A tryptophan in a surface loop marks the binding site on the target, the pancreatic secretory granule membrane major glycoprotein GP2-like protein of Labrus mixtus. Aliphatic side chains and a lysine-rich loop lie nearby. All structures and changes in binding described here were computed, and none was measured.

Target sequence, possibly a single domain: MSFKIQSSSVVSEIKSGIWQYNLTMKAYSDAGLQQTATLVTLNQKIWVELKTTGLGSNLVAVVIDSCWANKNKESDKLPKYDLIKTGCANPKDKSVKVKGTGEGTSSVLSFNMFQFSKSNGYVFLHCKVNLCGKKDKSCAPVCTSKHRRSARNMYLEGAPALITMAWTS

Starting 84-residue minibinder: GYIEIGGVKFDAEKVRELFRILRKYGIDPDKIEVDNADDYLLALYIYLKRKDDISEEDRRRARELLRELAREEREAMEERRRRQ

The predicted pose of the binder on its target:
Amino acid sequence: MSFKIQSSSVVSEIKSGIWQYNLTMKAYSDAGLQQTATLVTLNQKIWVELKTTGLGSNLVAVVIDSCWANKNKESDKLPKYDLIKTGCANPKDKSVKVKGTGEGTSSVLSFNMFQFSKSNGYVFLHCKVNLCGKKDKSCAPVCTSKHRRSARNMYLEGAPALITMAWTS
Amino acid sequence: GYIEIGGVKFDAEKVRELFRILRKYGIDPDKIEVDNADDYLLALYIYLKRKDDISEEDRRRARELLRELAREEREAMEERRRRQ
């Protein structure tokens, strides 16, 4: 079973707050982020980069707050499959890894491709992303087996930005 | 009048009022060293955002001033592009 990514790069222009920036979501088939992913088979490892541009790169960091998949373009429809919760990889899927979140303007989510048991031919990957001001404090969430802590009080805006990527089979 | 920051002219009254609020809470706008007006305003906002003891009135007013100054900067940059 394989999925075609309808667009390997999705761009969202964020203009709702004081600060305007672009948020990009791009899928890759390799850890080095060299080969864009256009066709993905079940259990294939995928790297998804969330990147911001338009603000000073030494001033802000990208924090992936949450990522999940469902069968709908509407992000709140069930069933959903959680990949990242409160900045941290969902422990129920050991293939999920998060790299670079809260450190710079790019963060990478990786996971093994999955499918819903009752497929309608679509998988939508949704991510909520915050920008964090880097001055003198860490933006990286703490993800341990006993403790989870986010950097919510350092976010530039009060609400995360939503970005969505569509995959078809 | 106007105050020039990073090659961009800003409303002097708005800048003075913003700086007064920032200095009231220990943020020295003269010590922020960045290459351009965009990054300067963003740095001021980040320092303001991180202060826990700012009154709600001062935070709201400073946020409004920053929003207006950021708009002025964007308009100034757009005007420079169109002159070609």

The starting design met the target mainly through helix 2, with further contacts from helix 3. Each variant was built on and compared with the incumbent, the best design up to that point. All replacements were in the binder.

## Variant 1: I46R and R63K

I46 in helix 2 rested against target L59 and G133, and R63 in helix 3 against target I18. With both replaced, predicted affinity fell sharply. No reliable complex emerged. A long, charged arginine probably suited the nonpolar surface at L59 poorly, although R63K may have contributed.

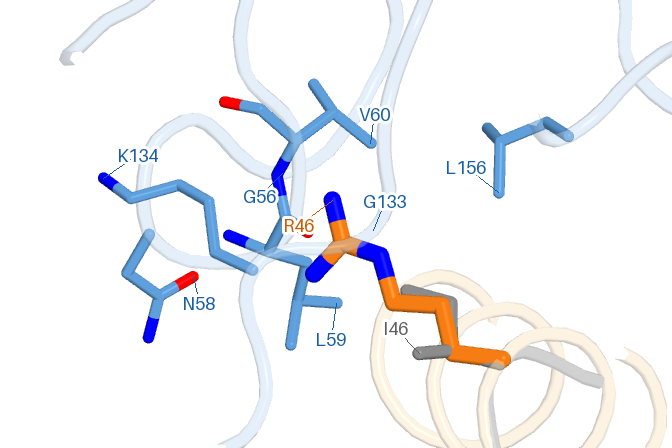
I46R overlaid on the earlier design's pose near target L59 and G133, with the old side chain gray, the new one orange and target residues blue. In every panel, a dashed line is a polar contact in that particular model; a bond that most other predictions lack is treated as absent in the text.

## Variant 2: A43W and K49Y

In helix 2, A43 grazed target L59 and K49 lay against target Y155. The variant underperformed in silico. W43 reached target K135, while Y49 contacted target N153, M154 and Y155 and hydrogen-bonded to the backbone there. However, binder L41, R63 and R74 lost their contacts with target W19, I18 and Q20, suggesting that the larger rings shifted the binder.

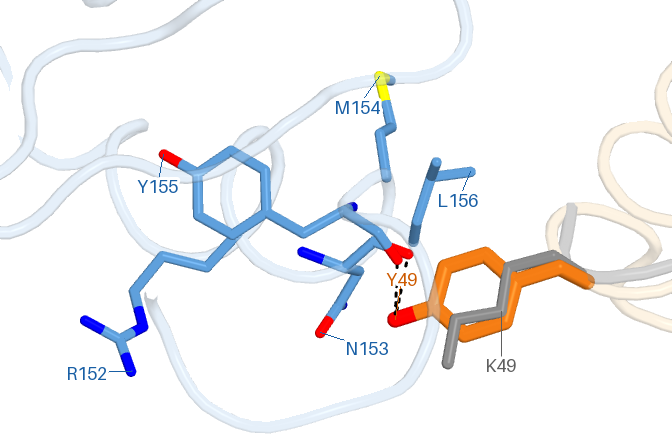
K49Y beside target N153, M154 and Y155.

## Variant 3: L42M and Y45Q

L42 in helix 2 sat among target W19, L55, L59 and L156. Y45 covered target I18, W19 and L156 and hydrogen-bonded to the L156 backbone. The modelled interface deteriorated severely, leaving no trustworthy pose. Losing the aromatic ring and exchanging branched leucine for flexible methionine could each have loosened the hydrophobic center.

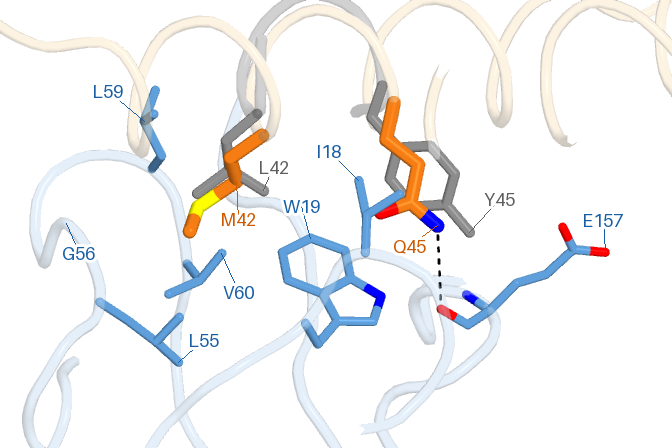
L42M and Y45Q near target I18, W19, L55 and L59.

## Variant 4: L42E and K49R

These replacements removed L42 from the target's hydrophobic cluster and exchanged K49, beside target Y155, for another cation. Computed binding went down steeply, and the binder could not be placed with confidence. Burying a carboxylate is costly, which made L42E the likelier cause.

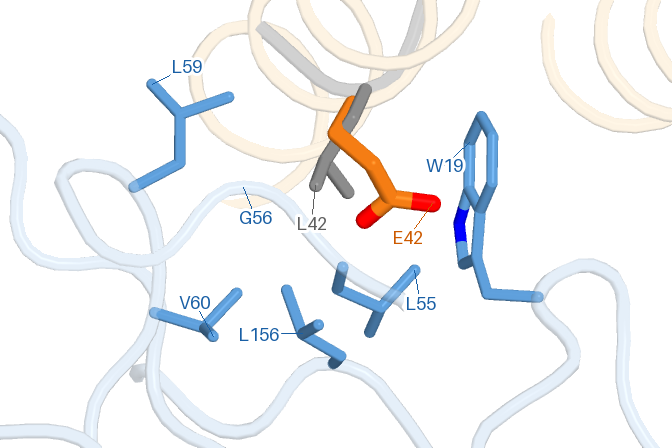
L42E overlaid on the earlier design's pose among target W19, L55, L59 and L156.

## Variant 5: L41A and L42Q

Both leucines in helix 2 touched target W19, with L42 also reaching L55, L59 and L156. The modelled interaction became much weaker. No dependable pose was found, plausibly because a short alanine and a polar glutamine withdrew nonpolar cover from the tryptophan.

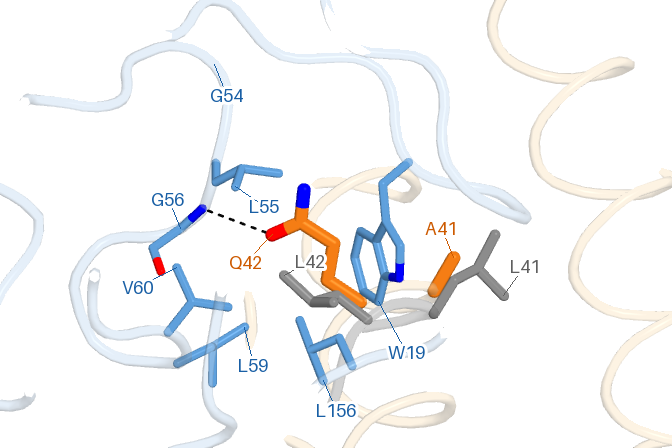
L41A and L42Q near target W19, L55 and L59.

## Variant 6: K49W

K49, which leaned on target Y155, was replaced alone. Predicted affinity rose, and the variant became the incumbent. W49 only brushed Y155, so the contacts did not explain the gain. Removing a positive charge near the target's lysine-rich loop may have helped.

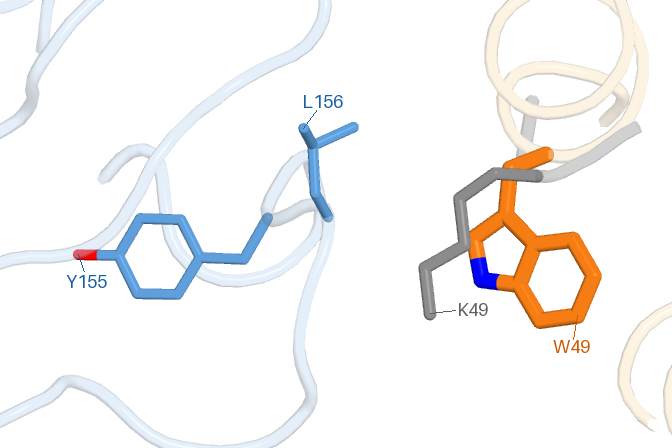
K49W beside target Y155 and L156.

## Variant 7: L42Y and R67A

L42 still occupied the cluster around target W19, while R67 in helix 3 made only glancing contact with target I18. The variant underperformed badly in silico and gave no credible complex. Given how little R67 touched, the bulk and hydroxyl of tyrosine at 42 were the stronger suspects.

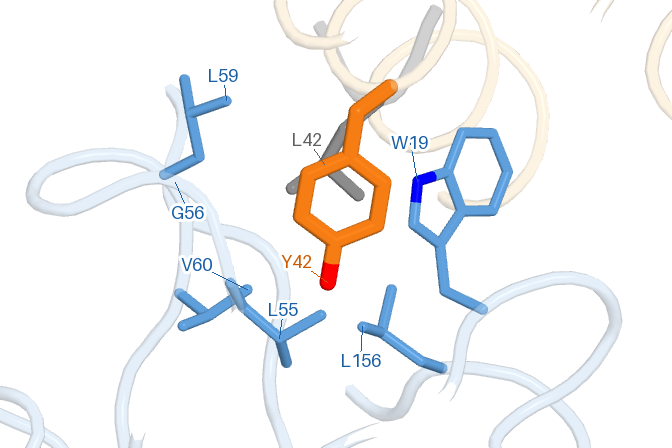
L42Y among target W19, L55, L59 and L156.

## Variant 8: Y47W and R63W

Y47 in helix 2 lay against target K135. R63 contacted target I18 and, in this incumbent, formed a salt bridge with target E157. Computed binding dropped substantially. W47 kept the K135 contact, but W63 made no lasting contact and binder R74 left target Q20. This pointed to a loss of anchoring by helix 3, although R63W was not tested alone.

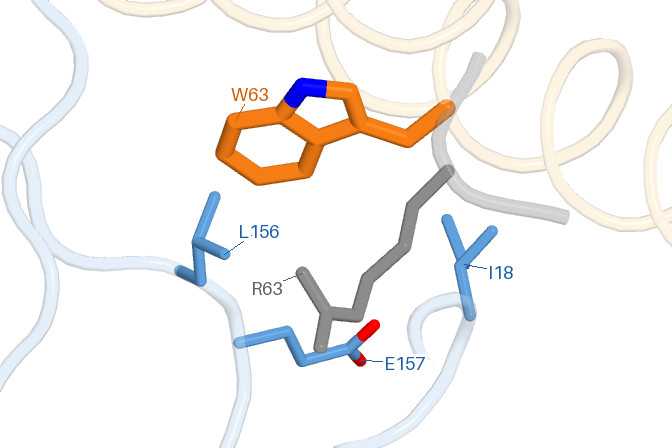
R63W near target I18, L156 and E157.

## Variant 9: D39M and L41Y

D39 in helix 2 hydrogen-bonded to the backbone of target G56 and touched target L59, while L41 met target W19. Predicted affinity fell a long way, and the docking became uncertain. Methionine could not reproduce the polar bond and tyrosine may have crowded W19, but these effects could not be separated.

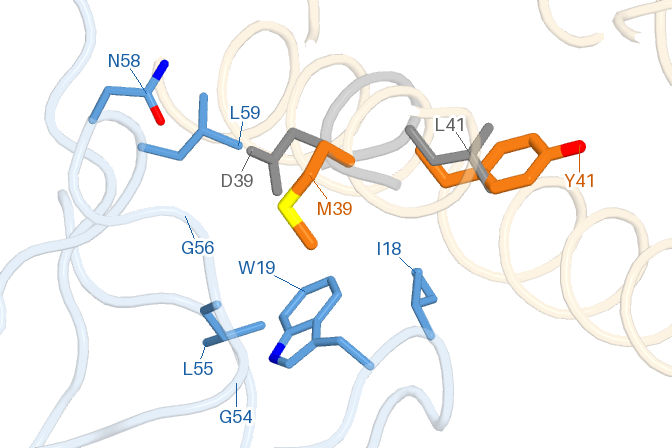
D39M and L41Y near target W19, G56 and L59.

## Variant 10: L42A and R50L

L42 filled the hydrophobic center. R50 in helix 2 hydrogen-bonded to the backbone of target G133 and K135 and lay along K135, K137 and M154. The modelled interface deteriorated markedly, with no reliable pose. Alanine probably left a cavity, and leucine had no side-chain donors to offer the loop backbone.

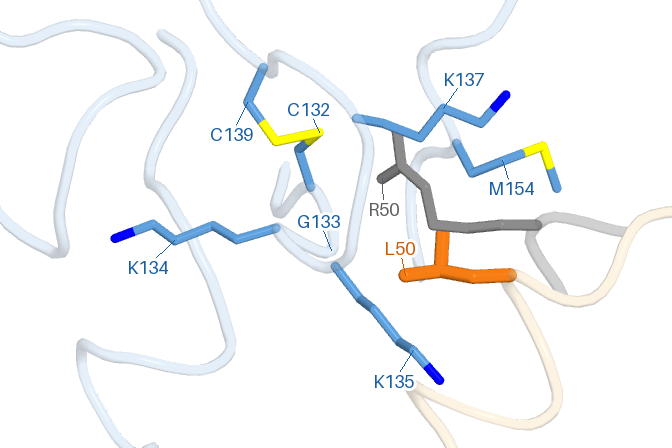
R50L near target G133, K135, K137 and M154.

## Variant 11: A43V and I46P

A43 contacted target L59, and I46 spanned target L59, G133 and L156. The modelled interaction weakened greatly, and no convincing complex formed. Proline lacks the amide hydrogen needed within a helix and may have distorted helix 2, obscuring any effect of the valine.

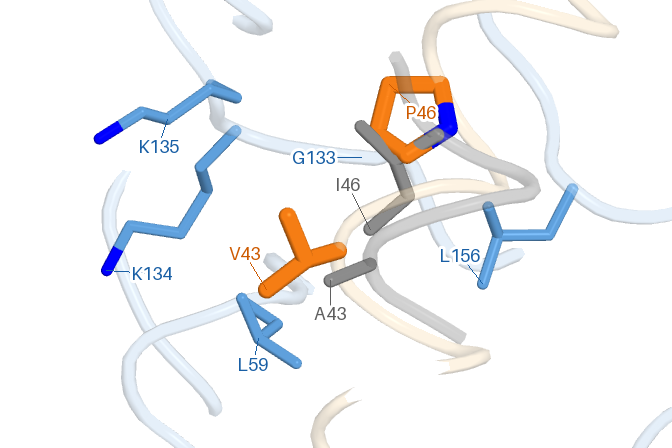
A43V and I46P overlaid on the earlier design's pose near target L59, G133 and L156.

## Variant 12: A43W and Y47Q

A43 sat against target L59 and Y47 against target K135. Computed binding went down. W43 and Q47 kept those same partners, so the contacts offered little explanation. Both variants containing A43W had lost ground, hinting that tryptophan was too large there, though glutamine may also have covered the lysine less well than tyrosine.

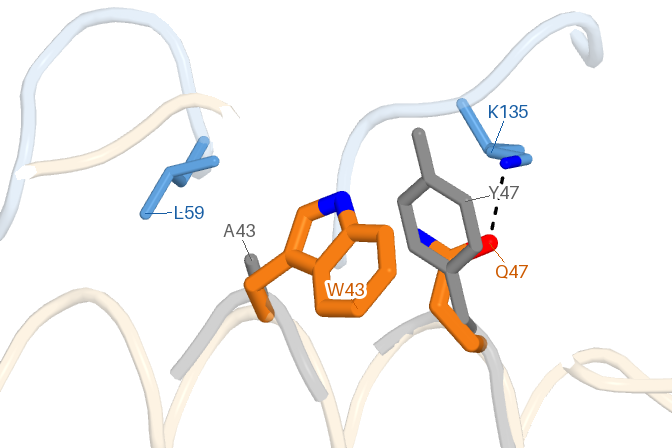
A43W and Y47Q beside target L59 and K135.

## Variant 13: D52M

D52, in the loop after helix 2, lightly touched target K137. Its replacement underperformed by a wide margin in silico. M52 only skimmed target N153, and the contacts of binder L41 with W19 and R74 with Q20 disappeared, as did the D39 hydrogen bond to G56. These distant losses suggested a shifted pose on this background, but its cause was unclear.

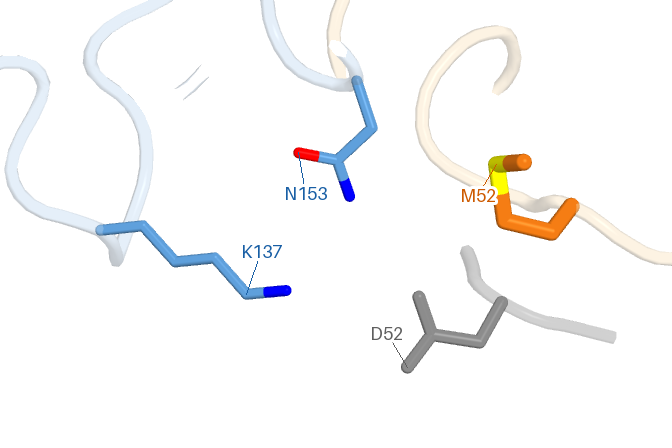
D52M near target K137 and N153.

## Variant 14: D38E and A43T

In helix 2, D38 had no persistent target contact and A43 touched target L59. The modelled interface improved, and both replacements joined K49W in the incumbent. E38 just reached target W19, G54 and L55, and T43 grazed target L59 and K135. Binder I46 gained contact with K135, while D39 lost its hydrogen bond to G56. Modestly larger side chains may have reseated the helix, but neither could be credited individually.

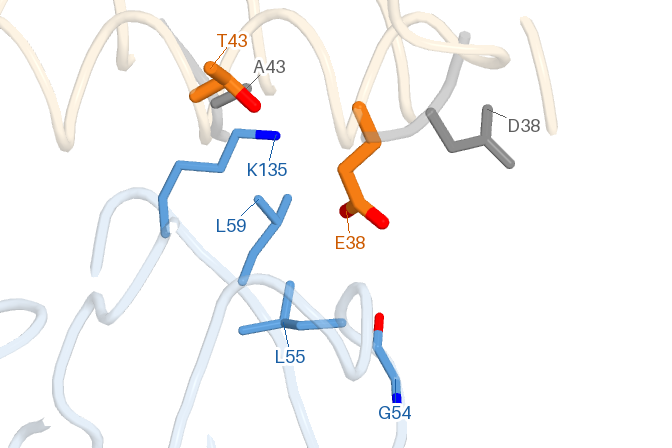
D38E and A43T near target G54, L55, L59 and K135.

## Variant 15: L42Y and R63Y

L42 contacted target W19, L55 and L59, while R63 lay on target I18 and paired with E157. Predicted affinity fell steeply, and the binder's position was unresolved. Tyrosine probably fitted the leucine's space poorly, and at 63 it could not form the salt bridge.

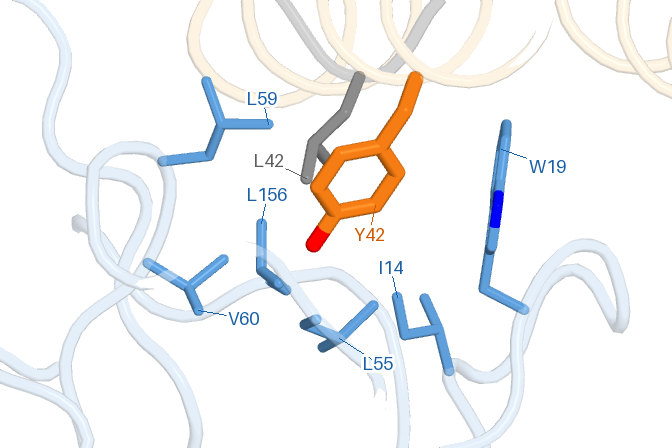
L42Y among target W19, L55, L59 and L156.

## Variant 16: R63M and L66K

R63 and L66 in helix 3 both rested on target I18, with R63 also bridging to target E157. The modelled interaction became far weaker and yielded no dependable pose. The pair removed an ion pair and put a charge beside a nonpolar residue, and either change could have dislodged the helix.

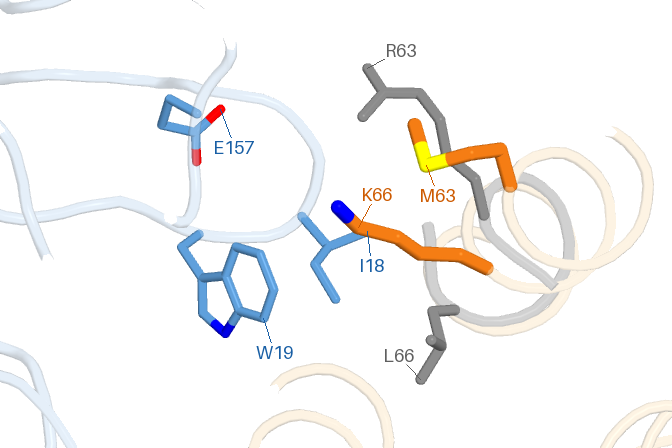
R63M and L66K near target I18, W19 and E157.

## Variant 17: D39N and D52M

D39 now touched target L59 without its earlier hydrogen bond, and D52 formed a salt bridge with target R152. The variant outperformed the incumbent in silico, and both replacements were carried forward. N39 kept the L59 contact, M52 settled against target N153, and binder A70 gained contact with target W19. A neutral amide may have suited L59 better than a carboxylate. Because D52M alone had sharply lowered computed binding earlier, its effect either depended on the intervening replacements and D39N or was outweighed here.

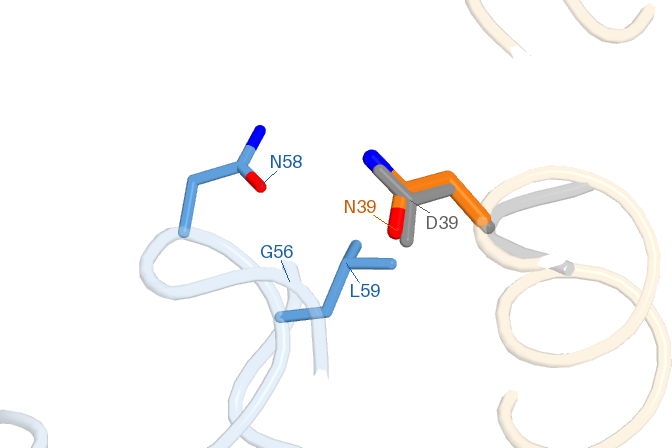
D39N near target G56, N58 and L59.

## Variant 18: D35S

D35, in a binder loop, had no sustained contact with the target. Computed binding was essentially unchanged, and the incumbent was retained. S35 also stayed clear of the target, consistent with a position outside the interface.

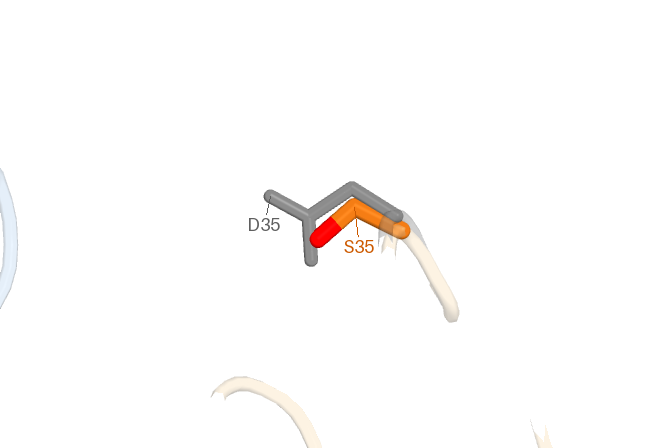
D35S, with no target residue close enough to be drawn.

## Final design

Variant 17 was the best design overall, carrying D38E, D39N, A43T, K49W and D52M. Its predicted affinity was far above that of the starting design, and its interface was modelled with confidence.

Final sequence: GYIEIGGVKFDAEKVRELFRILRKYGIDPDKIEVDNAENYLLTLYIYLWRKMDISEEDRRRARELLRELAREEREAMEERRRRQ

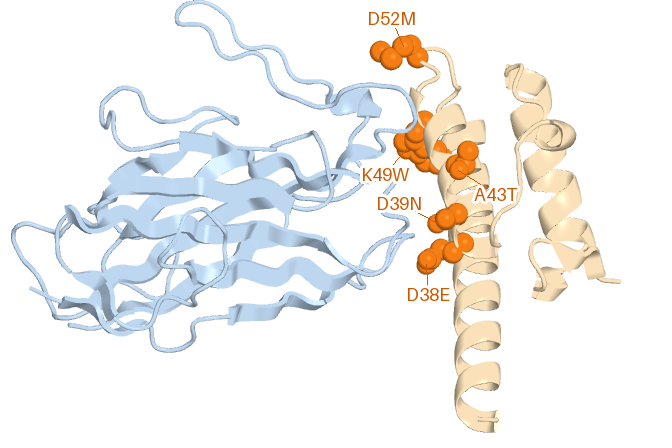
The final complex, with the target pale blue, the binder pale orange and side chains that differ from the start shown as orange spheres.

## What the predictions favored

The predictions favored a hydrophobic center on helix 2. Binder L41 and L42 met target W19, with L42 extending to L55 and L59. Binder Y45 covered target I18, W19 and L156, and I46 lay on L59, G133 and K135. Every variant altering these positions lost heavily in computed binding, though each contained two replacements. Leucine at 41 and 42, an aromatic ring at 45 and a branched aliphatic residue at 46 were therefore the best-supported choices.

Arginines secured the flanks. Binder R50 hydrogen-bonded to the backbone of target G133 and K135 and paired with D136, while Y47 lay against K135. On helix 3, R63 paired with target E157 and joined L66 on I18, and R74 bonded to the I18 backbone.

The predicted gains came at the margins: tryptophan at 49, which ultimately contacted and hydrogen-bonded to target E157, glutamate at 38 with threonine at 43, and asparagine at 39 with methionine at 52. Only K49W gave a gain as a single replacement. The predictions argued against charge, polarity or altered size at 42, arginine or proline at 46, tryptophan at 43, loss of the arginines at 50 and 63, and methionine at 52 without its accompanying replacements.